User: The target is a LexA family protein from Hymenobacter, and the binder is an antibody Fv.

Target: MDLNRLMLRHPDASFLARAVGESMTGAGIHDGDVLAVDRSMRAQNGDIVVACVEGEYTVKRLEKRPDSAALIAANPAYKPIVVRNADDLRIFGVVVAVLHPLVGEGRRGRELRIKN

Starting Fv: VH: QVQLPESGPRLVKPSETLSLTCSVSGESDFDYFLIRTWIRQHPGKGLEWIGNIFLGIITYYSPSLKTRLTISIDTSKNQFYLRLNSATAADTAVYYCARQHPIEFAEVVLFFGLAVWGQGTTVTVSS VL: DIVMTQSPLSLPVTPGEPASISCRSSQSRVGGNDFSFLDWYLQKPGQSPQLLIYLASNRFSGVPDRFSGSGSGTYFTLKISRVEAEDVGVYYCMQHKISNITFGQGTKVEIK

Predicted complex (target, then binder):
């Protein structure tokens, strides 16, 4: 059985990323979560995307507008990023799955530090 | 400073199994989703990809080696392994292990580039 | 499978002069997104490969700024603005994704 076919629709067009911080918690994406990102999909309004704006990479919900786009956090503490020049926004792919590790690296790191 | 020394027998007889270990030293977070890879280089030739392991259990193998190849990982020992069954003289090469390096941005970590390589180990397959 | 074709395969250089190496992929980008999983590596004589450039154009930590990468889609270029003697070795481009890694055949750079 190919576990990638269960998790990734297009593994040859996909990559993994890790979420940092709290800007997407309202979409069920938490600090340290693993994101499966599909590059073969064209991003649509409402999709969660990995995107680059002015050299900085982020994870946000895409809001398409008639003459612009916005990158919207799923957390009211974060302001939208409005992008009026299409050349300033590069969408790297659509987030299609979130893996939330319950014991993974975070727990392993804490256990190692307990030993000093 | 992360290091990836390769170890294992340097001489393998034809039809036997080539077995190598890549040990992670310099202790850092051991991360299931970092791609760890085996690469080899035949005498006087370029780099040839052997296979990847990530998420602790998911493997992809070079099509030319797939039927003879097993890559596995032991996270408790910070080691990952190469087994190549039914060795022939054509498997004589320098074998490298390598892994991705995290690239940290404000709200996402991306994993690009094989920034960490072992020193390489020469394996000779001969009768 | 993807084939990565480098040009030239041998590049004699004079210190102080610029150098350029190209890499072509047999496959274009997938879907409507442009995202270059292309790296450049240098293997100095007797050493393991070392990462120079990731994502086509980003210098890895510690890499001198005389190295630059560019390109997208199927065509990529590594440039050295002023070659130094320590830059000799074999340069590889590499495309990677979850399911495979493909190296170019290498470009040997040496002082003429």
């Amino acid at each position: 059985m190919d576990l990638n076919r269960l998790m990734l629709r297009h593994p040859d067009a996909s990559f993994l990323a890790r979420a940092v911080g709290e800007s997407m918690t309202g979409a069920g994406i938490h600090d340290g979560d693993v994101l499966a990102v599909d590059r073969s999909m064209r991003a649509q309004n409402g999709d969660i995307v990995v995107a680059c704006v002015e050299g900085e990479y982020t994870v946000k919900r895409l809001e398409k507008r008639p003459d612009s786009a916005a990158l919207i956090a799923a957390n009211p503490a974060y302001k939208p990023i409005v992008v009026r020049n299409a050349d300033d926004l590069r969408i790297f792919g659509v987030v299609v799955a979130v893996l939330h590790p319950l014991v993974g690296e975070g727990r392993r790191g804490r256990e190692l530090r307990i030993k000093n | 400073q992360v290091q990836l020394p390769e170890s294992g027998p340097r001489l393998v007889k034809p039809s036997e199994t080539l077995s190598l270990t890549c040990s992670v030293s310099g202790e850092s977070d051991f991360d299931y989703f970092l791609i760890r890879t085996w690469i080899r280089q035949h005498p006087g030739k370029g780099l040839e990809w052997i296979g990847n392991i990530f998420l602790g259990i998911i493997t992809y193998y070079s099509p030319s080696l797939k039927t003879r190849l097993t890559i596995s990982i032991d996270t408790s020992k910070n080691q990952f392994y190469l087994r190549l069954n039914s060795a022939t003289a054509a498997d004589t090469a320098v074998y490298y292990c390598a892994r991705q390096h995290p690239i940290e941005f404000a709200e996402v970590v991306l994993f690009f580039g094989l920034a960490v390589w072992g020193q390489g180990t020469t394996v000779t397959v001969s009768s | 499978d993807i084939v990565m074709t480098q040009s030239p395969l041998s590049l004699p250089v004079t210190p102080g002069e610029p150098a350029s190496i190209s890499c072509r992929s047999s496959q274009s980008r997938v879907g409507g997104n442009d995202f270059s999983f292309l790296d450049w590596y240098l293997q100095k004589p007797g050493q393991s490969p070392q990462l120079l450039i990731y994502l086509a154009s980003n210098r890895f930590s510690g890499v001198p700024d005389r190295f630059s990468g560019s390109g997208s889609g199927t065509y990529f270029t590594l440039k050295i603005s002023r070659v130094e003697a320590e830059d000799v070795g074999v340069y590889y481009c590499m495309q990677h994704k979850i399911s495979n890694i493909t190296f170019g055949q290498g470009t040997k750079v040496e002082i003429k």

What is the site like?

Advisor: It centers on target strands carrying Ser14 to Ala19, Glu56 to Lys60 and Phe92, flanked by loop residues such as Asp12 and Arg39. VH CDR-H3 pairs with the target backbone, while the VL loops cover the region around Phe15.

All structures and outcomes here come from computation, not measurement. Numbering is sequential along each chain; binder residues carry VH or VL, and unmarked residues are the target's.

User: What does VH D29N + VH L55I + VL D34S do?

Advisor: It ranks about level with the start, which remains the template. VH Ile55 rests against Leu16 as the similarly hydrophobic leucine does. VH position 29 has no consistent contact either way, and VL position 34 gives up only marginal ones.

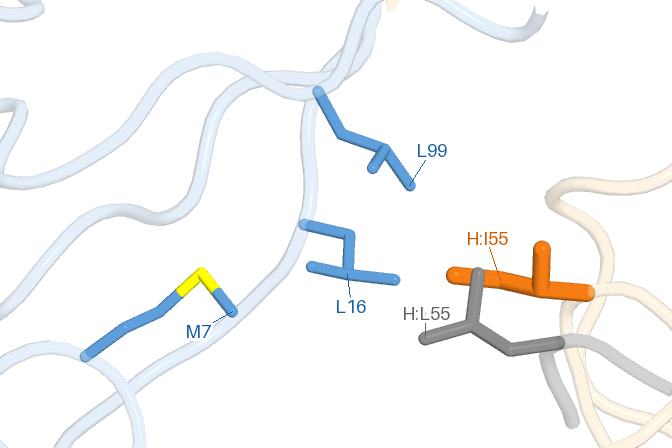
VH L55I near Met7, Leu16 and Leu99, with the old side chain gray, the new one orange and target residues blue. Each close-up shows one of several predicted models, with close polar atoms joined by dashes; only those that persist from model to model count as bonds in the text.

User: And VH D31N + VH F105L + VH V109I?

Advisor: Predicted affinity is essentially unchanged. Neutral VH Asn31 loses the salt bridge to Arg18, and VH Leu105 keeps Tyr57 but not Glu56. VH Ile109 retains the backbone hydrogen bond to Arg18 and adds packing against Arg18 and Val20, so gains may offset losses.

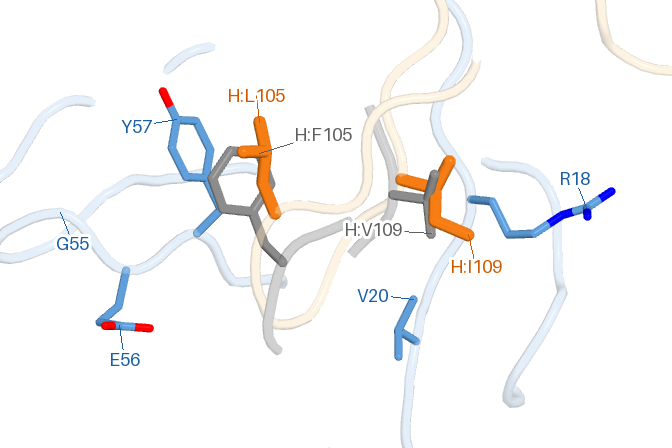
VH V109I + VH F105L with target Arg18, Val20, Glu56 and Tyr57.

User: How about VH D31S + VL F35I?

Advisor: This variant ranks alongside the template. The Arg18 salt bridge again disappears, suggesting it is dispensable. VL Ile35 preserves the backbone hydrogen bond to Arg39 and the Phe92 contact, while its other packing moves from Arg39 to Tyr57.

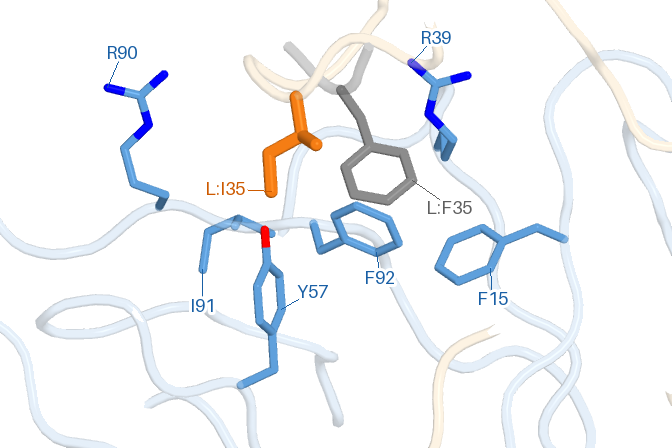
VL F35I with target Arg39, Tyr57 and Phe92.

User: What happens with VH I58G + VL I98R?

Advisor: The ranking hardly moves, although the pose shifts. VL Arg98 trades isoleucine's packing along Ser14, Phe15 and Leu16 for hydrogen bonds to the Pro11 and Ser14 backbone. VH Ile58 only grazes the target, so glycine removes little.

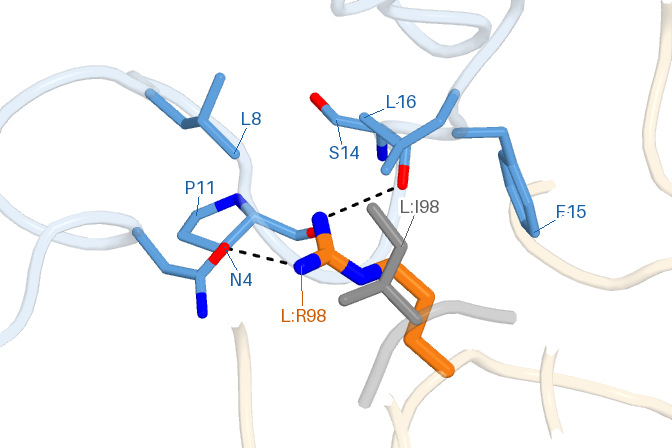
VL I98R with target Pro11, Ser14, Phe15 and Leu16.

User: And VH F111Y + VL R29Y + VL K97N?

Advisor: Predicted affinity rises, and this variant becomes the template. Where VL Arg29 has no stable partner, tyrosine lies against Ala13, Arg39 and Ser40 and hydrogen bonds to Arg39 and the Asp12 backbone. VL Asn97 keeps lysine's Asp12 contact and adds a bond to that backbone. VL Ser99 gains one too, and VL Ile98 now pairs with the Ser14 backbone.

VH Tyr111 sits more loosely on Leu16, Ala17 and Arg18 than phenylalanine does. The new VL network is therefore a plausible cause, though no replacement is tested alone.

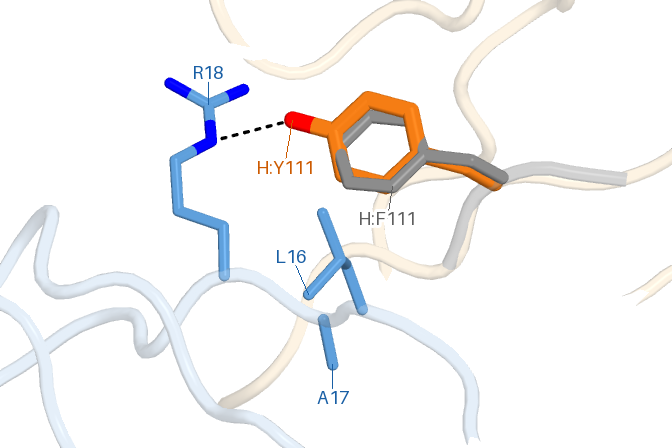
VH F111Y with target Leu16, Ala17 and Arg18.

User: What about VH V108F + VH V109D?

Advisor: It ranks far lower, and no reliable pose emerges. In the template, VH Val108 nestles against Tyr57 and Val59, and VH Val109 pairs with Arg18. A ring might crowd the first position, and aspartate, a poor strand former, might disturb the pairing, but both explanations are conjecture.

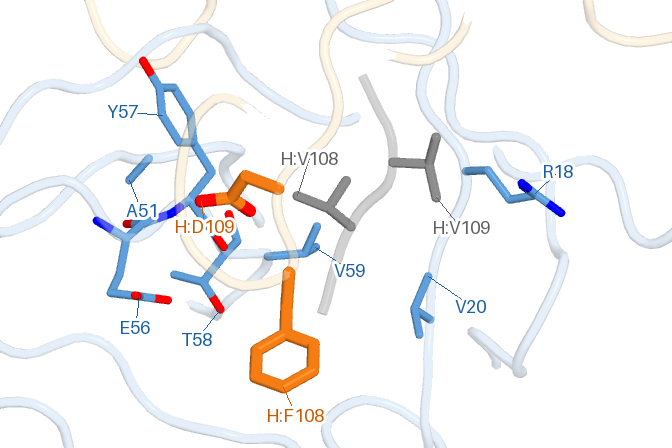
VH V108F + VH V109D laid onto the template's pose, near target Arg18, Val20, Tyr57 and Val59.

User: How does VH E107W + VL I98Q fare?

Advisor: The pair is predicted to destabilize the complex. VH Trp107 keeps the backbone pairing with Val20 and touches Ser23, Thr58 and Tyr78, but forfeits glutamate's Lys60 salt bridge and Thr58 hydrogen bond. VL Gln98 preserves isoleucine's contacts and adds a bond to the Leu16 backbone, so losing glutamate seems the likelier cause.

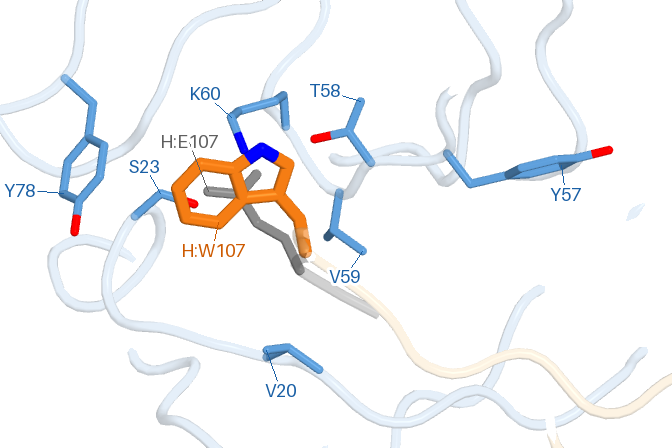
VH E107W with target Ser23, Thr58, Lys60 and Tyr78.

User: And VH L55G + VH V109T?

Advisor: Predicted affinity holds steady. VH Gly55 gives up Leu16, but VH Phe33 picks up that contact, perhaps compensating. VH Thr109, beta-branched like valine, maintains the backbone bond to Arg18 without the packing.

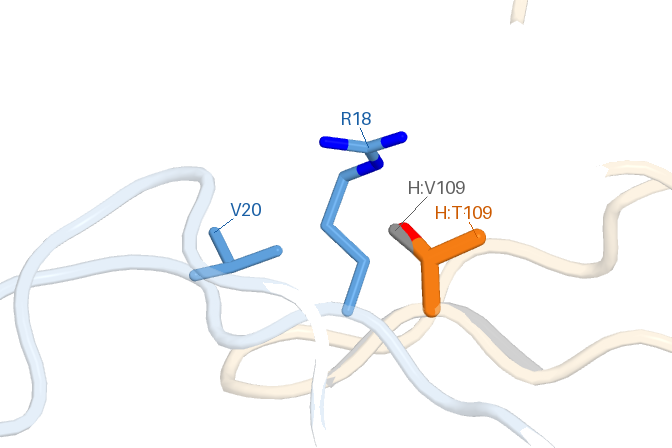
VH V109T with target Arg18 and Val20.

User: What does VH F33Q + VL I98L do?

Advisor: It is predicted to stabilize the complex, and both replacements join the template. Each keeps its predecessor's partners: Arg18 and Val34 for VH Gln33, and Ser14 through Leu16 for VL Leu98. Elsewhere, VH Leu55 gains Val34 and VH Tyr111 gains Leu16, while VL Asn33 loses its bond to Arg39. A better fit is possible, but the contacts do not clearly explain the result.

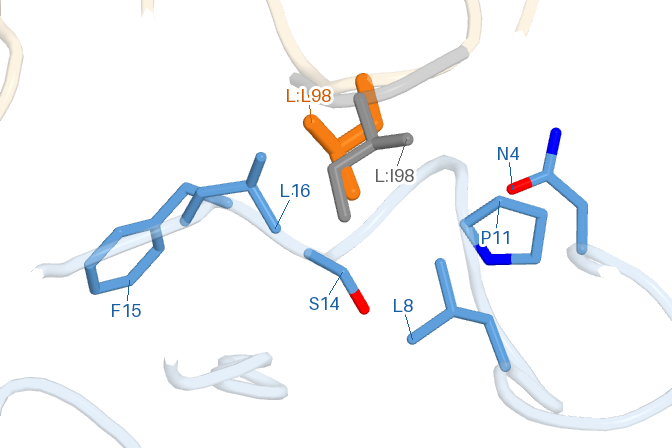
VL I98L with target Ser14, Phe15 and Leu16.

User: How about VH F105K + VL S99F?

Advisor: Predicted affinity falls. VL Phe99 reaches Asn4 and Leu8 but lacks serine's Pro11 contact and hydrogen bond to the Asp12 backbone. VH Lys105 still meets Tyr57, though with a flexible, charged chain in place of a ring. Either change could be responsible.

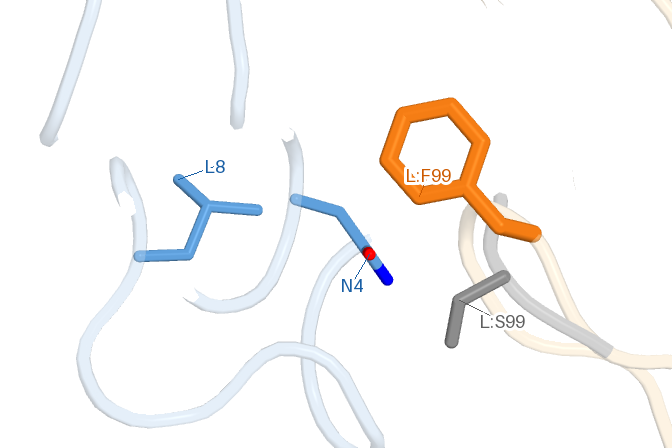
VL S99F near target Asn4 and Leu8, with the template laid onto the variant's pose.

User: And VH Y60F + VH V108I?

Advisor: The variant ranks about the same. Lacking the hydroxyl, VH Phe60 loses the hydrogen bond to Asn4 but lies against Asn4 and Pro11. VH Ile108 keeps Tyr57 and exchanges Val59 for Ala17, Val50 and Thr58, suggesting room for one more carbon.

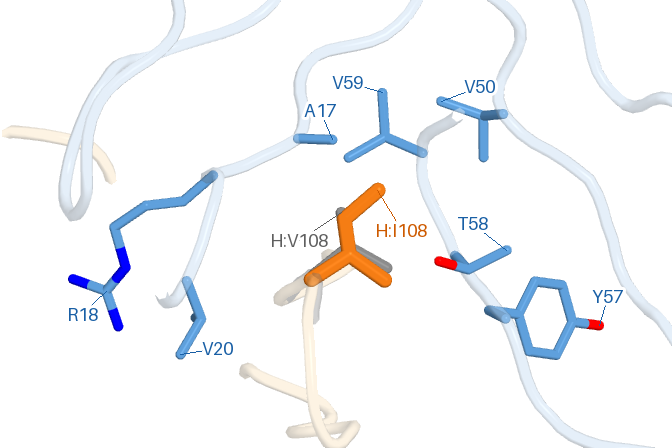
VH V108I with target Ala17, Val50, Tyr57, Thr58 and Val59.

User: What happens with VH E107W + VH V108P + VL L55R?

Advisor: Predicted affinity falls steeply, leaving no trustworthy pose. The replacements remove the glutamate that pairs with Lys60, put proline within the backbone-pairing stretch, and swap a leucine touching Phe92 for a charged residue. Proline cannot donate a backbone hydrogen bond and may distort the loop, but the effects cannot be separated.

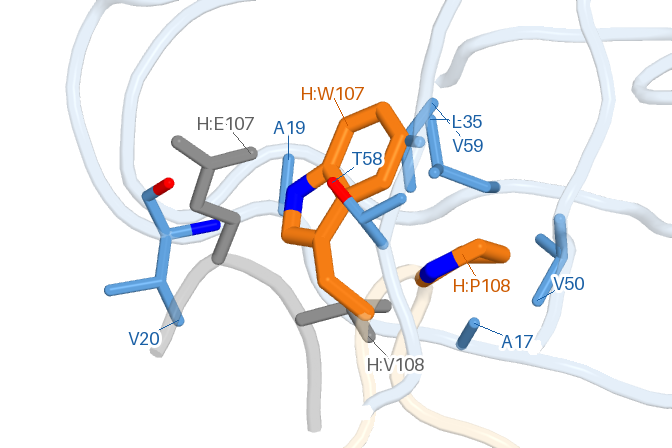
VH E107W + VH V108P laid onto the template's pose, near target Val20, Val50, Thr58 and Val59.

User: What about VH V108Q + VH V109Y + VL N33Y?

Advisor: It is predicted to destabilize the complex greatly, despite added contacts. Where asparagine only brushes the target, VL Tyr33 pairs with the Arg39 backbone and covers Met41 to Ala43 and Ile91. VH Tyr109 keeps Arg18 and adds Val20, while VH Gln108 keeps Tyr57 and Val59 and adds Thr58. The contacts do not explain the drop, though placing a polar amide in valine's hydrophobic niche may be costly.

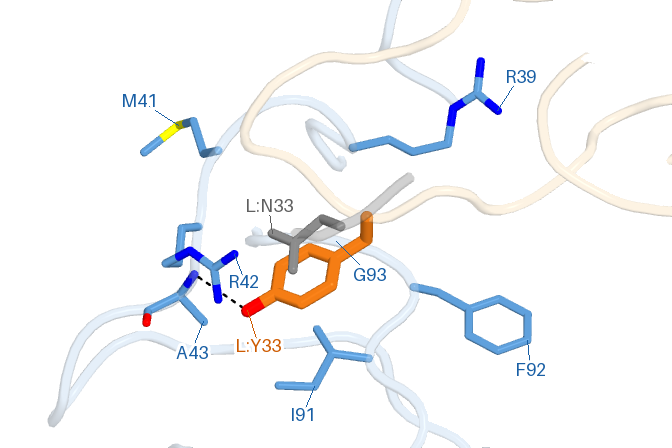
VL N33Y with target Arg39, Met41, Arg42, Ala43 and Ile91.

User: And VH V109A + VL S36A + VL N97F?

Advisor: This one ranks lower. VL Phe97 spreads over Asp12, Ala13, Ser14 and Arg39 but loses asparagine's bond to the Asp12 backbone. VH Ala109 keeps its backbone pairing while shedding its packing against Arg18, and VL position 36 stays peripheral. Either loss may contribute.

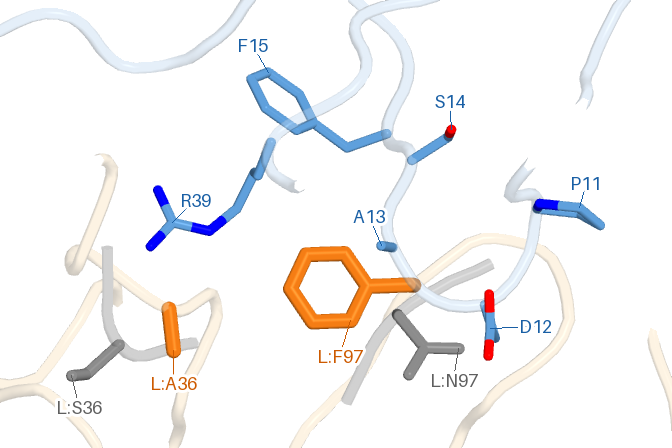
VL N97F + VL S36A with target Asp12, Ala13, Ser14 and Arg39.

User: Which design ranks highest overall?

Advisor: The template carrying VH F33Q + VH F111Y + VL R29Y + VL K97N + VL I98L. It ranks higher than the start, and its interface is confidently predicted.

Sequence: VH: QVQLPESGPRLVKPSETLSLTCSVSGESDFDYQLIRTWIRQHPGKGLEWIGNIFLGIITYYSPSLKTRLTISIDTSKNQFYLRLNSATAADTAVYYCARQHPIEFAEVVLYFGLAVWGQGTTVTVSS VL: DIVMTQSPLSLPVTPGEPASISCRSSQSYVGGNDFSFLDWYLQKPGQSPQLLIYLASNRFSGVPDRFSGSGSGTYFTLKISRVEAEDVGVYYCMQHNLSNITFGQGTKVEIK

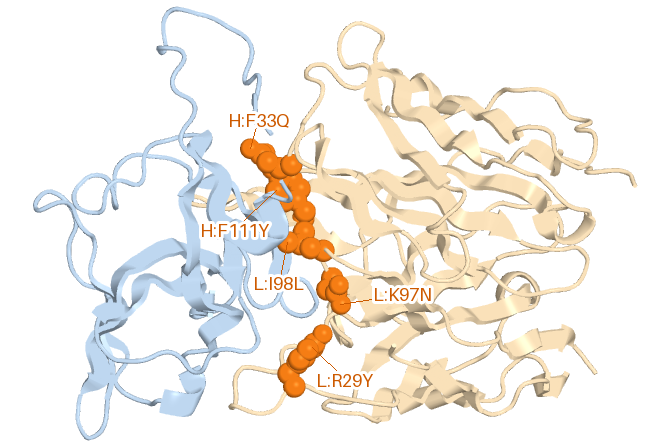
The whole final complex, with the target pale blue, the binder pale orange and side chains that differ from the start as orange spheres.

User: What does this target want from a binder?

Advisor: The predictions favor a CDR-H3 paired with the Arg18 and Val20 backbone: glutamate at VH 107 for Thr58 and Lys60, valine or isoleucine at VH 108 beside Tyr57, and a beta-branched residue at VH 109. Along Pro11 to Leu16, they favor VL Tyr29 and VL Leu98 for packing, with small hydrogen-bonding side chains at VL 97 and VL 99 facing the Asp12 backbone. Hydrophobic residues at VL 35, VL 37 and VL 55 cover Phe92, while VH 31, VH 55 and VH 60 appear tolerant of change.

They disfavor tryptophan at VH 107, phenylalanine, proline or glutamine at VH 108, and phenylalanine at VL 97 or VL 99, although each appears only in combination with other replacements.